# Side-chain swaps in a minibinder for an Alistipes protein

The target is the alkyl hydroperoxide reductase subunit C/thiol specific antioxidant domain-containing protein from Alistipes.

Target sequence: MRARKELQRLSQIEICIPADLEVYCEGRSVDTLTDGHIGAIKQIIYYDSTGCSSCQINRLAMTESLFMQDSTGRFTPILLFAPGKDQYGNVVKSLKEQAFPFPVFIDKTNAFVRNNDPILADTRFQSFLLDRNNRIVLIGNPLNGDAMWNLFESTLENMLAHDGEYVLENRRP

Starting binder sequence: MERRNYTEKEKKEILKTLRDTLKFFQDALKEAKKAYKAGKEDPDELRRFMEILRRQIESSKNQIADFKANN

Predicted starting complex, target first:
Amino acid sequence: MRARKELQRLSQIEICIPADLEVYCEGRSVDTLTDGHIGAIKQIIYYDSTGCSSCQINRLAMTESLFMQDSTGRFTPILLFAPGKDQYGNVVKSLKEQAFPFPVFIDKTNAFVRNNDPILADTRFQSFLLDRNNRIVLIGNPLNGDAMWNLFESTLENMLAHDGEYVLENRRP
Amino acid sequence: MERRNYTEKEKKEILKTLRDTLKFFQDALKEAKKAYKAGKEDPDELRRFMEILRRQIESSKNQIADFKANN
């Protein structure tokens, strides 16, 4: 009953991506991800502090397929971790050891949750595809199976064809 | 990617979660259709929302079928 109103509100708001995040790439801290390096279309996967950040960091190789979806810079995966204080050191150590070749964002202050709608505290609604206006087009983690991946791919393809906006299709069979 | 060697208890818990998620989206779509017919909300925003929900529901159904076929 309340679920419709909450989901509808989530689909209407503009998601805020905090500006002051730590970024790691190729095993080192970087400060170079400006607006010019983030595409208009963004897939956020937010790993909040209630999860096992070290477990999730150890599975980063699974995310590489996201970074291969668009070589033109119009689409950017944003892997955003909010480790608890007791996990932060292990997360950074793992990022340095893996030398993961793509950017990984660390939210040390819970800025993502503080700057957005409280529904993002629900772990079911912490992964989403954003259009050029940072509005949610698709909810879900594309790495959660073939069905979600296929939906993500078709949605991204539509948005790439339409300047970063999702254009509604008038039916499918 | 999910783990592939689940106990029977884990399989039951995963399926329950997937079915509850599907129902969550189905209930939301049902309420959105009622709001659309009532005409008291922006119809273009409701159409956009309903399309998101329909696609999520299809994906959820396929996810359940895939899990059952592989576990």

All structures and effects on binding here are computed predictions, plausible but unmeasured.

## Round 1

Q: Is Gln56→Arg likely to harm binding?

A: No, it is likely neutral, and the start remains the working design. On the binder's second helix, Gln56 rests against target Ile139 and hydrogen-bonds to its backbone. With arginine the binder docks differently, forming a salt bridge to target Asp131 and a backbone hydrogen bond to Ile136, which may compensate.

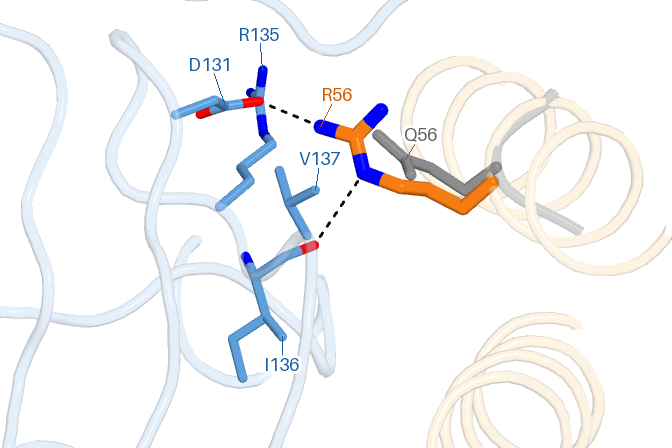
Gln56→Arg near target Asp131 and Ile136, with the old binder overlaid on the new pose (old side chain gray, new orange, target residues blue). Dashes in these pictures mark polar contacts in a single prediction; some don't hold up in repeat predictions, and the text doesn't count them.

## Round 2

Q: Does Asp66→Trp bring about stronger binding than the working design's?

A: No, predicted binding weakens. Asp66, late in the second helix, grazes target Asp146 and Ala147. The variant has no reliable docking arrangement, so crowding by the large ring is only a guess.

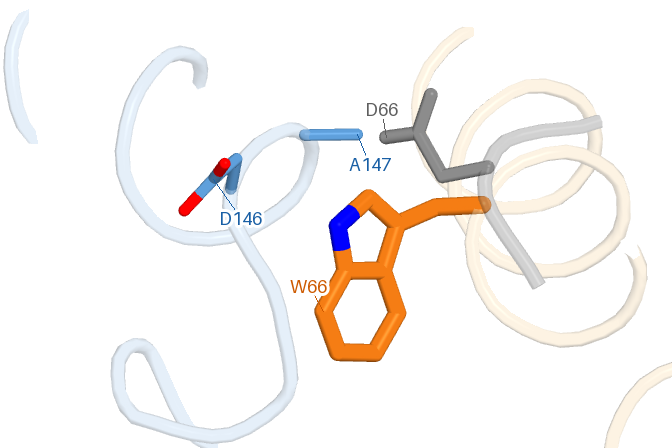
Asp66→Trp beside target Asp146 and Ala147.

## Round 3

Q: Are Leu53→Phe and Gln56→Lys together deleterious to binding?

A: Yes, severely so in the prediction. Originally, Leu53 on the second helix brushes target Leu7, and Gln56 bonds to the backbone of target Ile139. The variant cannot be placed with confidence, and neither swap can be blamed alone.

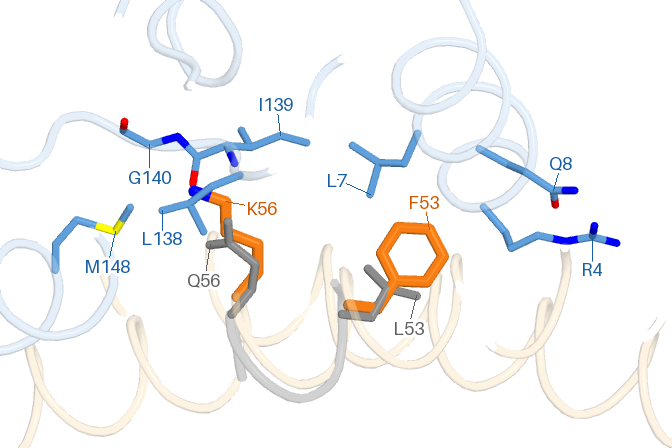
Leu53→Phe and Gln56→Lys, overlaid on the earlier pose, near target Leu7 and Ile139.

## Round 4

Q: Do Arg47→Leu and Arg55→Phe leave the target bound more firmly?

A: No, far less firmly, as modelled. On the second helix, Arg47 has no lasting target contact, while Arg55 lies against target Leu151 and Tyr166 and hydrogen-bonds to Thr155. A phenyl ring cannot make that bond, but paired swaps and uncertain docking leave the cause open.

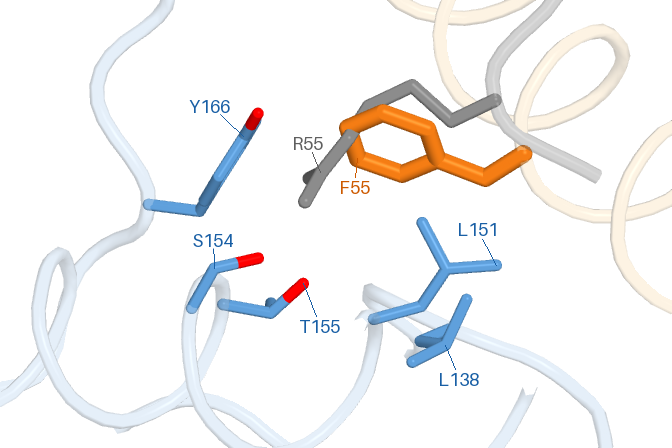
Arg55→Phe among target Leu151, Thr155 and Tyr166.

## Round 5

Q: Does Phe24→Met help or hurt?

A: It is predicted to help greatly, and Met24 joins the working design. On the first helix, Phe24 contacts target Ala3, Leu7 and Phe125; methionine keeps the last two. Its flexible, nonpolar chain may fit this hydrophobic patch better than a rigid ring.

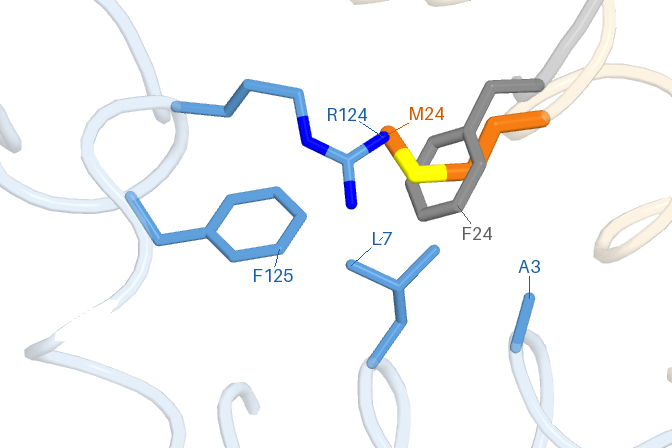
Phe24→Met beside target Ala3, Leu7 and Phe125.

## Round 6

Q: Is Glu45→Asp likely to be harmful?

A: Yes, likely harmful, so Glu45 stays. This second-helix glutamate forms a salt bridge with target Arg135, whereas the shorter aspartate merely skims target Gln12. Reduced reach may matter, though several contacts elsewhere also change.

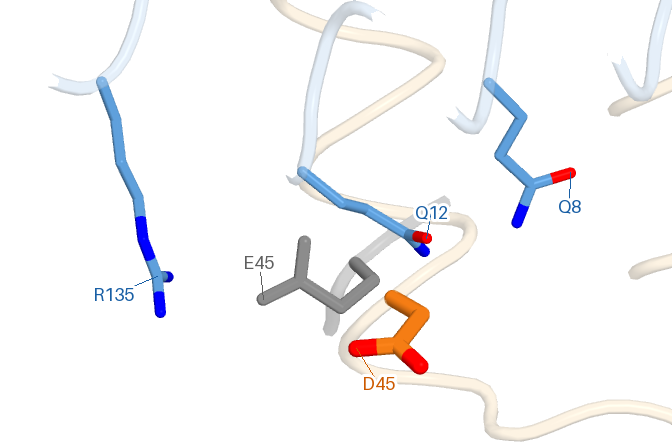
Glu45→Asp with target Gln8, Gln12 and Arg135.

## Round 7

Q: Does Arg48→Ala produce stronger binding?

A: No, computed binding roughly matches that of the working design, which is retained. Arg48, on the second helix, bonds to the backbone of target Ser11 and Ile136 and pairs with Asp131, but sits against the target's like-charged Arg135. Alanine loses all of these, and the binder shifts. Relief from repulsion and new contacts elsewhere may offset the loss.

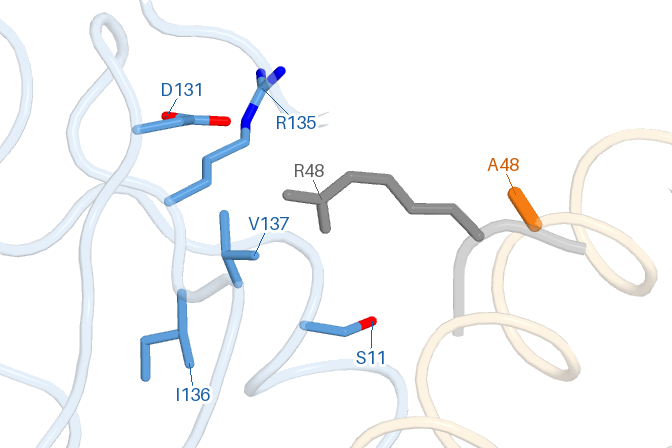
Arg48→Ala near target Ser11, Asp131, Arg135 and Ile136.

## Round 8

Q: Is Gln63→Tyr deleterious to binding?

A: Yes, it is predicted to be deleterious. Gln63, on the second helix, lightly touches target Asn144, Ala147 and Met148, while tyrosine brushes only Asn144. Such faint contacts do not explain the decline.

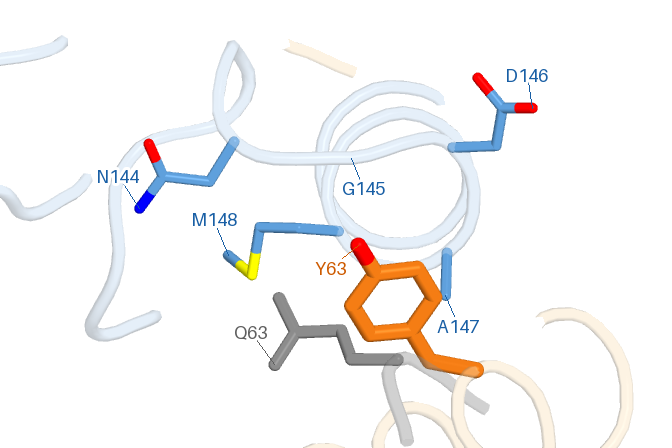
Gln63→Tyr beside target Asn144, Ala147 and Met148.

## Round 9

Q: Is the target held more firmly with Gln56→Ile and Ser59→Met?

A: No, the expected hold is far weaker. Gln56 had bonded to the backbone of target Ile139, with neighboring Ser59 grazing target Ala147, Met148 and Leu151. In a different pose, isoleucine meets target Ile13, Ile119, Phe125 and Ile139, and methionine meets Ile136 and Ile139. Added hydrophobic contact apparently cannot replace the earlier arrangement, though neither swap is tested alone.

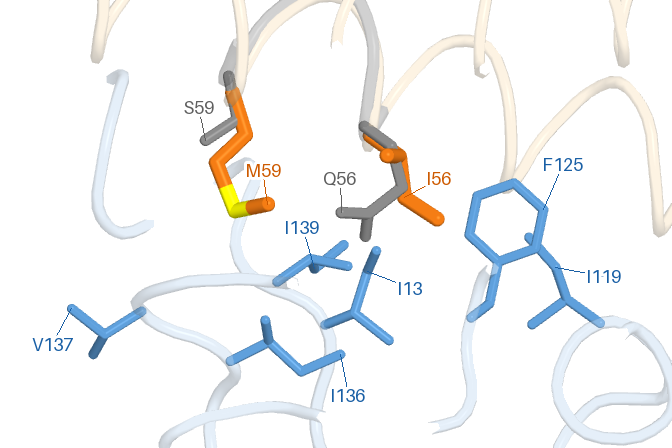
Gln56→Ile and Ser59→Met near target Phe125, Ile136 and Ile139, with the old binder overlaid on the new pose.

## Round 10

Q: Does Arg48→Leu help or hurt?

A: It hurts predicted binding. Leucine trades arginine's polar bonds for contact with target Tyr166, and binder Glu41 and Glu45 lose their bonds to target Gln8 and Arg135. Alanine loses those too without penalty, so the cause is unclear.

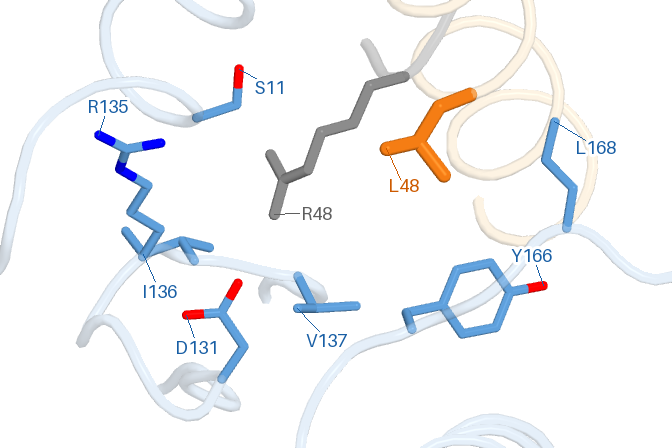
Arg48→Leu with target Asp131, Arg135 and Tyr166.

## Round 11

Q: Are Arg48→Glu and Glu51→Asn likely to harm binding?

A: No, they are likely beneficial, and both enter the working design. Glu48 gives up arginine's target contacts, while nearby Asn51 touches target Leu168 as glutamate did. The binder shifts: Glu41 gains a salt bridge to target Lys5, Gln56 bonds to the backbone of target Val137, and Glu45 loses its bridge to target Arg135. Removing positive charge near Arg135 may contribute, but alanine and leucine do that without benefit, so credit belongs to the pair.

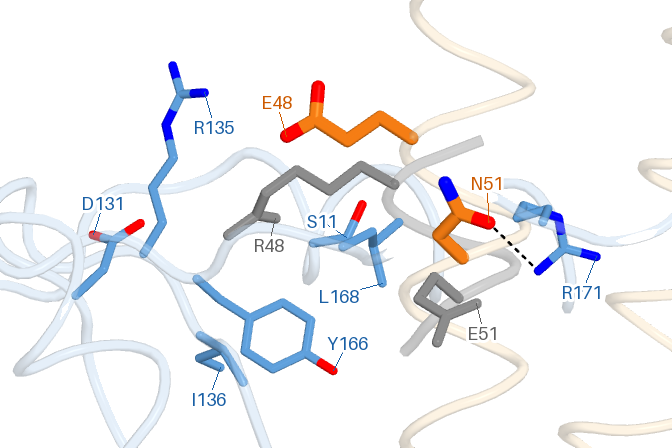
Arg48→Glu and Glu51→Asn near target Asp131, Arg135 and Leu168.

## Round 12

Q: Does Asp66→Leu strengthen binding?

A: No, modelled binding weakens sharply. Asp66 now hydrogen-bonds to the backbone of target Asp146, Ala147 and Met148, at the start of a helix. Leucine only rests on target Gly145. Aspartate probably caps the helix's exposed NH groups, which neither leucine nor tryptophan can do.

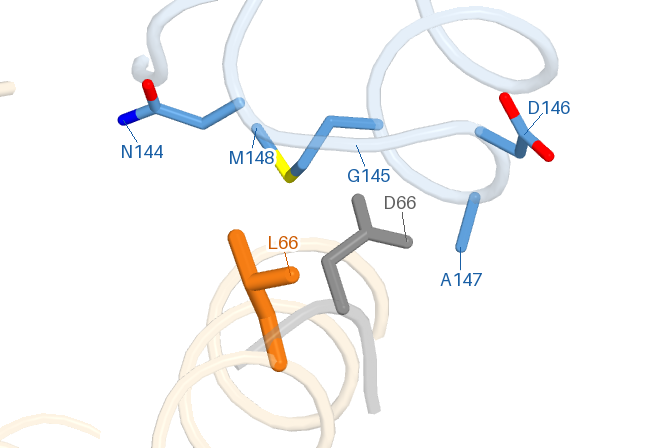
Asp66→Leu beside target Asn144 through Met148.

## Round 13

Q: Is Thr21→Gln deleterious?

A: Yes, the predicted harm is large. Thr21, on the first helix, scarcely reaches target Arg124. Glutamine contacts target Ile139 and bonds to its backbone in a different pose, perhaps competing with binder Gln56 for that site.

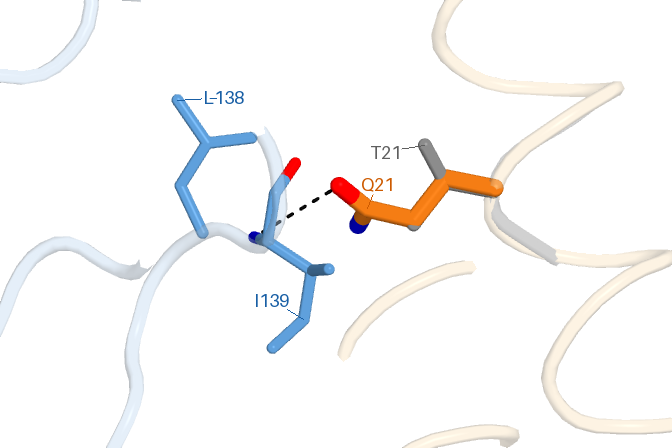
Thr21→Gln near target Leu138 and Ile139, with the old binder overlaid on the new pose.

## Round 14

Q: Do Glu31→Trp and Glu45→Tyr give a firmer hold on the target?

A: No, the computed hold is much weaker. Glu31, on the first helix, leans on target Arg4, while tryptophan finds no stable partner. Position 45 grazes target Gln8 and Gln12 either way. The binder shifts, parting Glu41 from target Lys5 and Phe49 from target Arg4, which may explain the pair's cost.

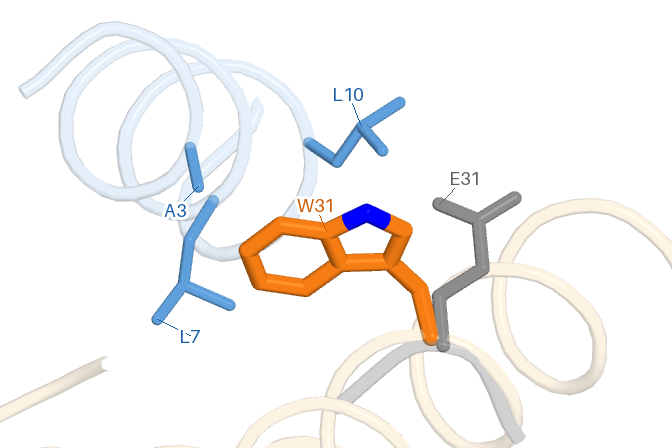
Glu31→Trp near target Ala3, Leu7 and Leu10, with the old binder overlaid on the new pose.

## Round 15

Q: Does Ile52→Trp help or hurt?

A: It is expected to help, and Trp52 is carried forward. Isoleucine, on the second helix, contacts only target Ser11. Tryptophan also reaches target Leu10, Ile136 and Ile139, and hydrogen-bonds to the Ile136 backbone. Its ring seems to fill spare hydrophobic space while supplying an NH donor.

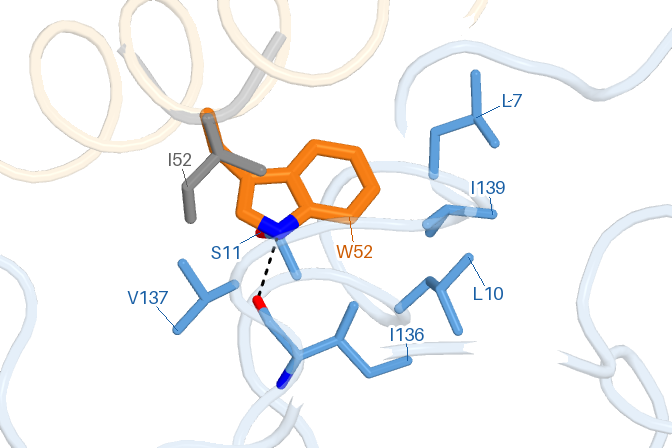
Ile52→Trp among target Leu10, Ser11, Ile136 and Ile139.

## Round 16

Q: Is Phe25→Leu likely to be harmful?

A: No, likely neutral, and Phe25 stays. Both side chains reach from the first helix to target Leu7, suggesting that the smaller hydrophobic group suffices.

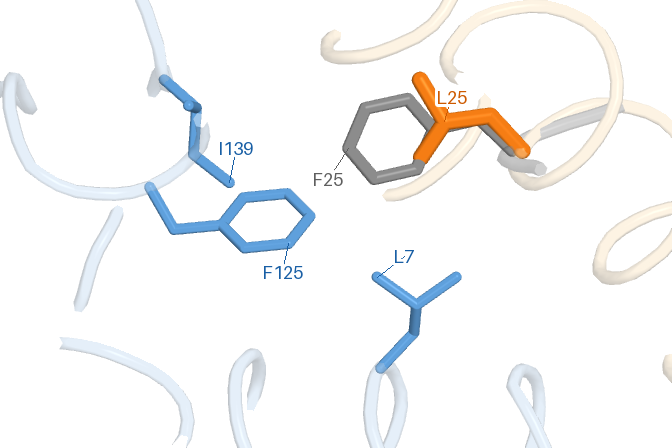
Phe25→Leu with target Leu7, Phe125 and Ile139.

## The overall best design

The best design carries Phe24→Met, Arg48→Glu, Glu51→Asn and Ile52→Trp. It is predicted to bind far better than the start, with a confidently modelled interface.

Final sequence: MERRNYTEKEKKEILKTLRDTLKMFQDALKEAKKAYKAGKEDPDELREFMNWLRRQIESSKNQIADFKANN

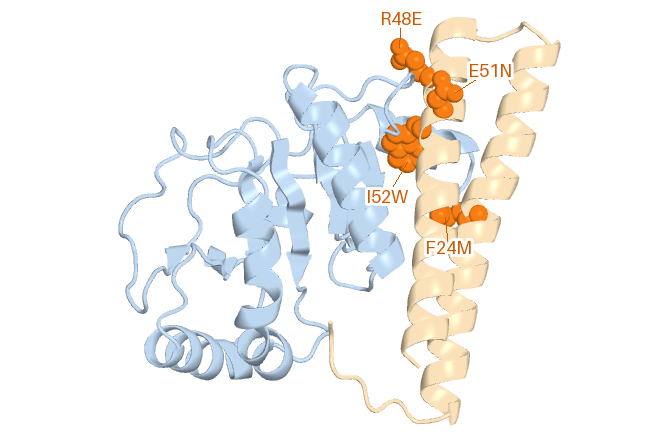
The final complex, with the target pale blue, the binder pale orange and changed side chains as orange spheres.

## What this target wants

The predictions favor fitted nonpolar contacts: flexible methionine at binder position 24 against target Leu7 and Phe125, phenylalanine or leucine at 25, and tryptophan at 52 against target Leu10, Ile136 and Ile139. Binder Phe49 and Glu41, never varied, add packing and salt bridges along the target helix bearing Arg4.

They also favor polar side chains that bond to exposed backbone, notably Gln56 at target Val137 and Ile139, and Asp66 at target Asp146 through Met148. Glu48 and Asn51 are favored as a pair.

They disfavor leucine or tryptophan at binder position 66, glutamine at 21, aspartate at 45, leucine at 48 and tyrosine at 63, along with the paired swaps tried at 53/56, 47/55, 56/59 and 31/45. Extra bulk appears useful where it fills available space and preserves those backbone bonds.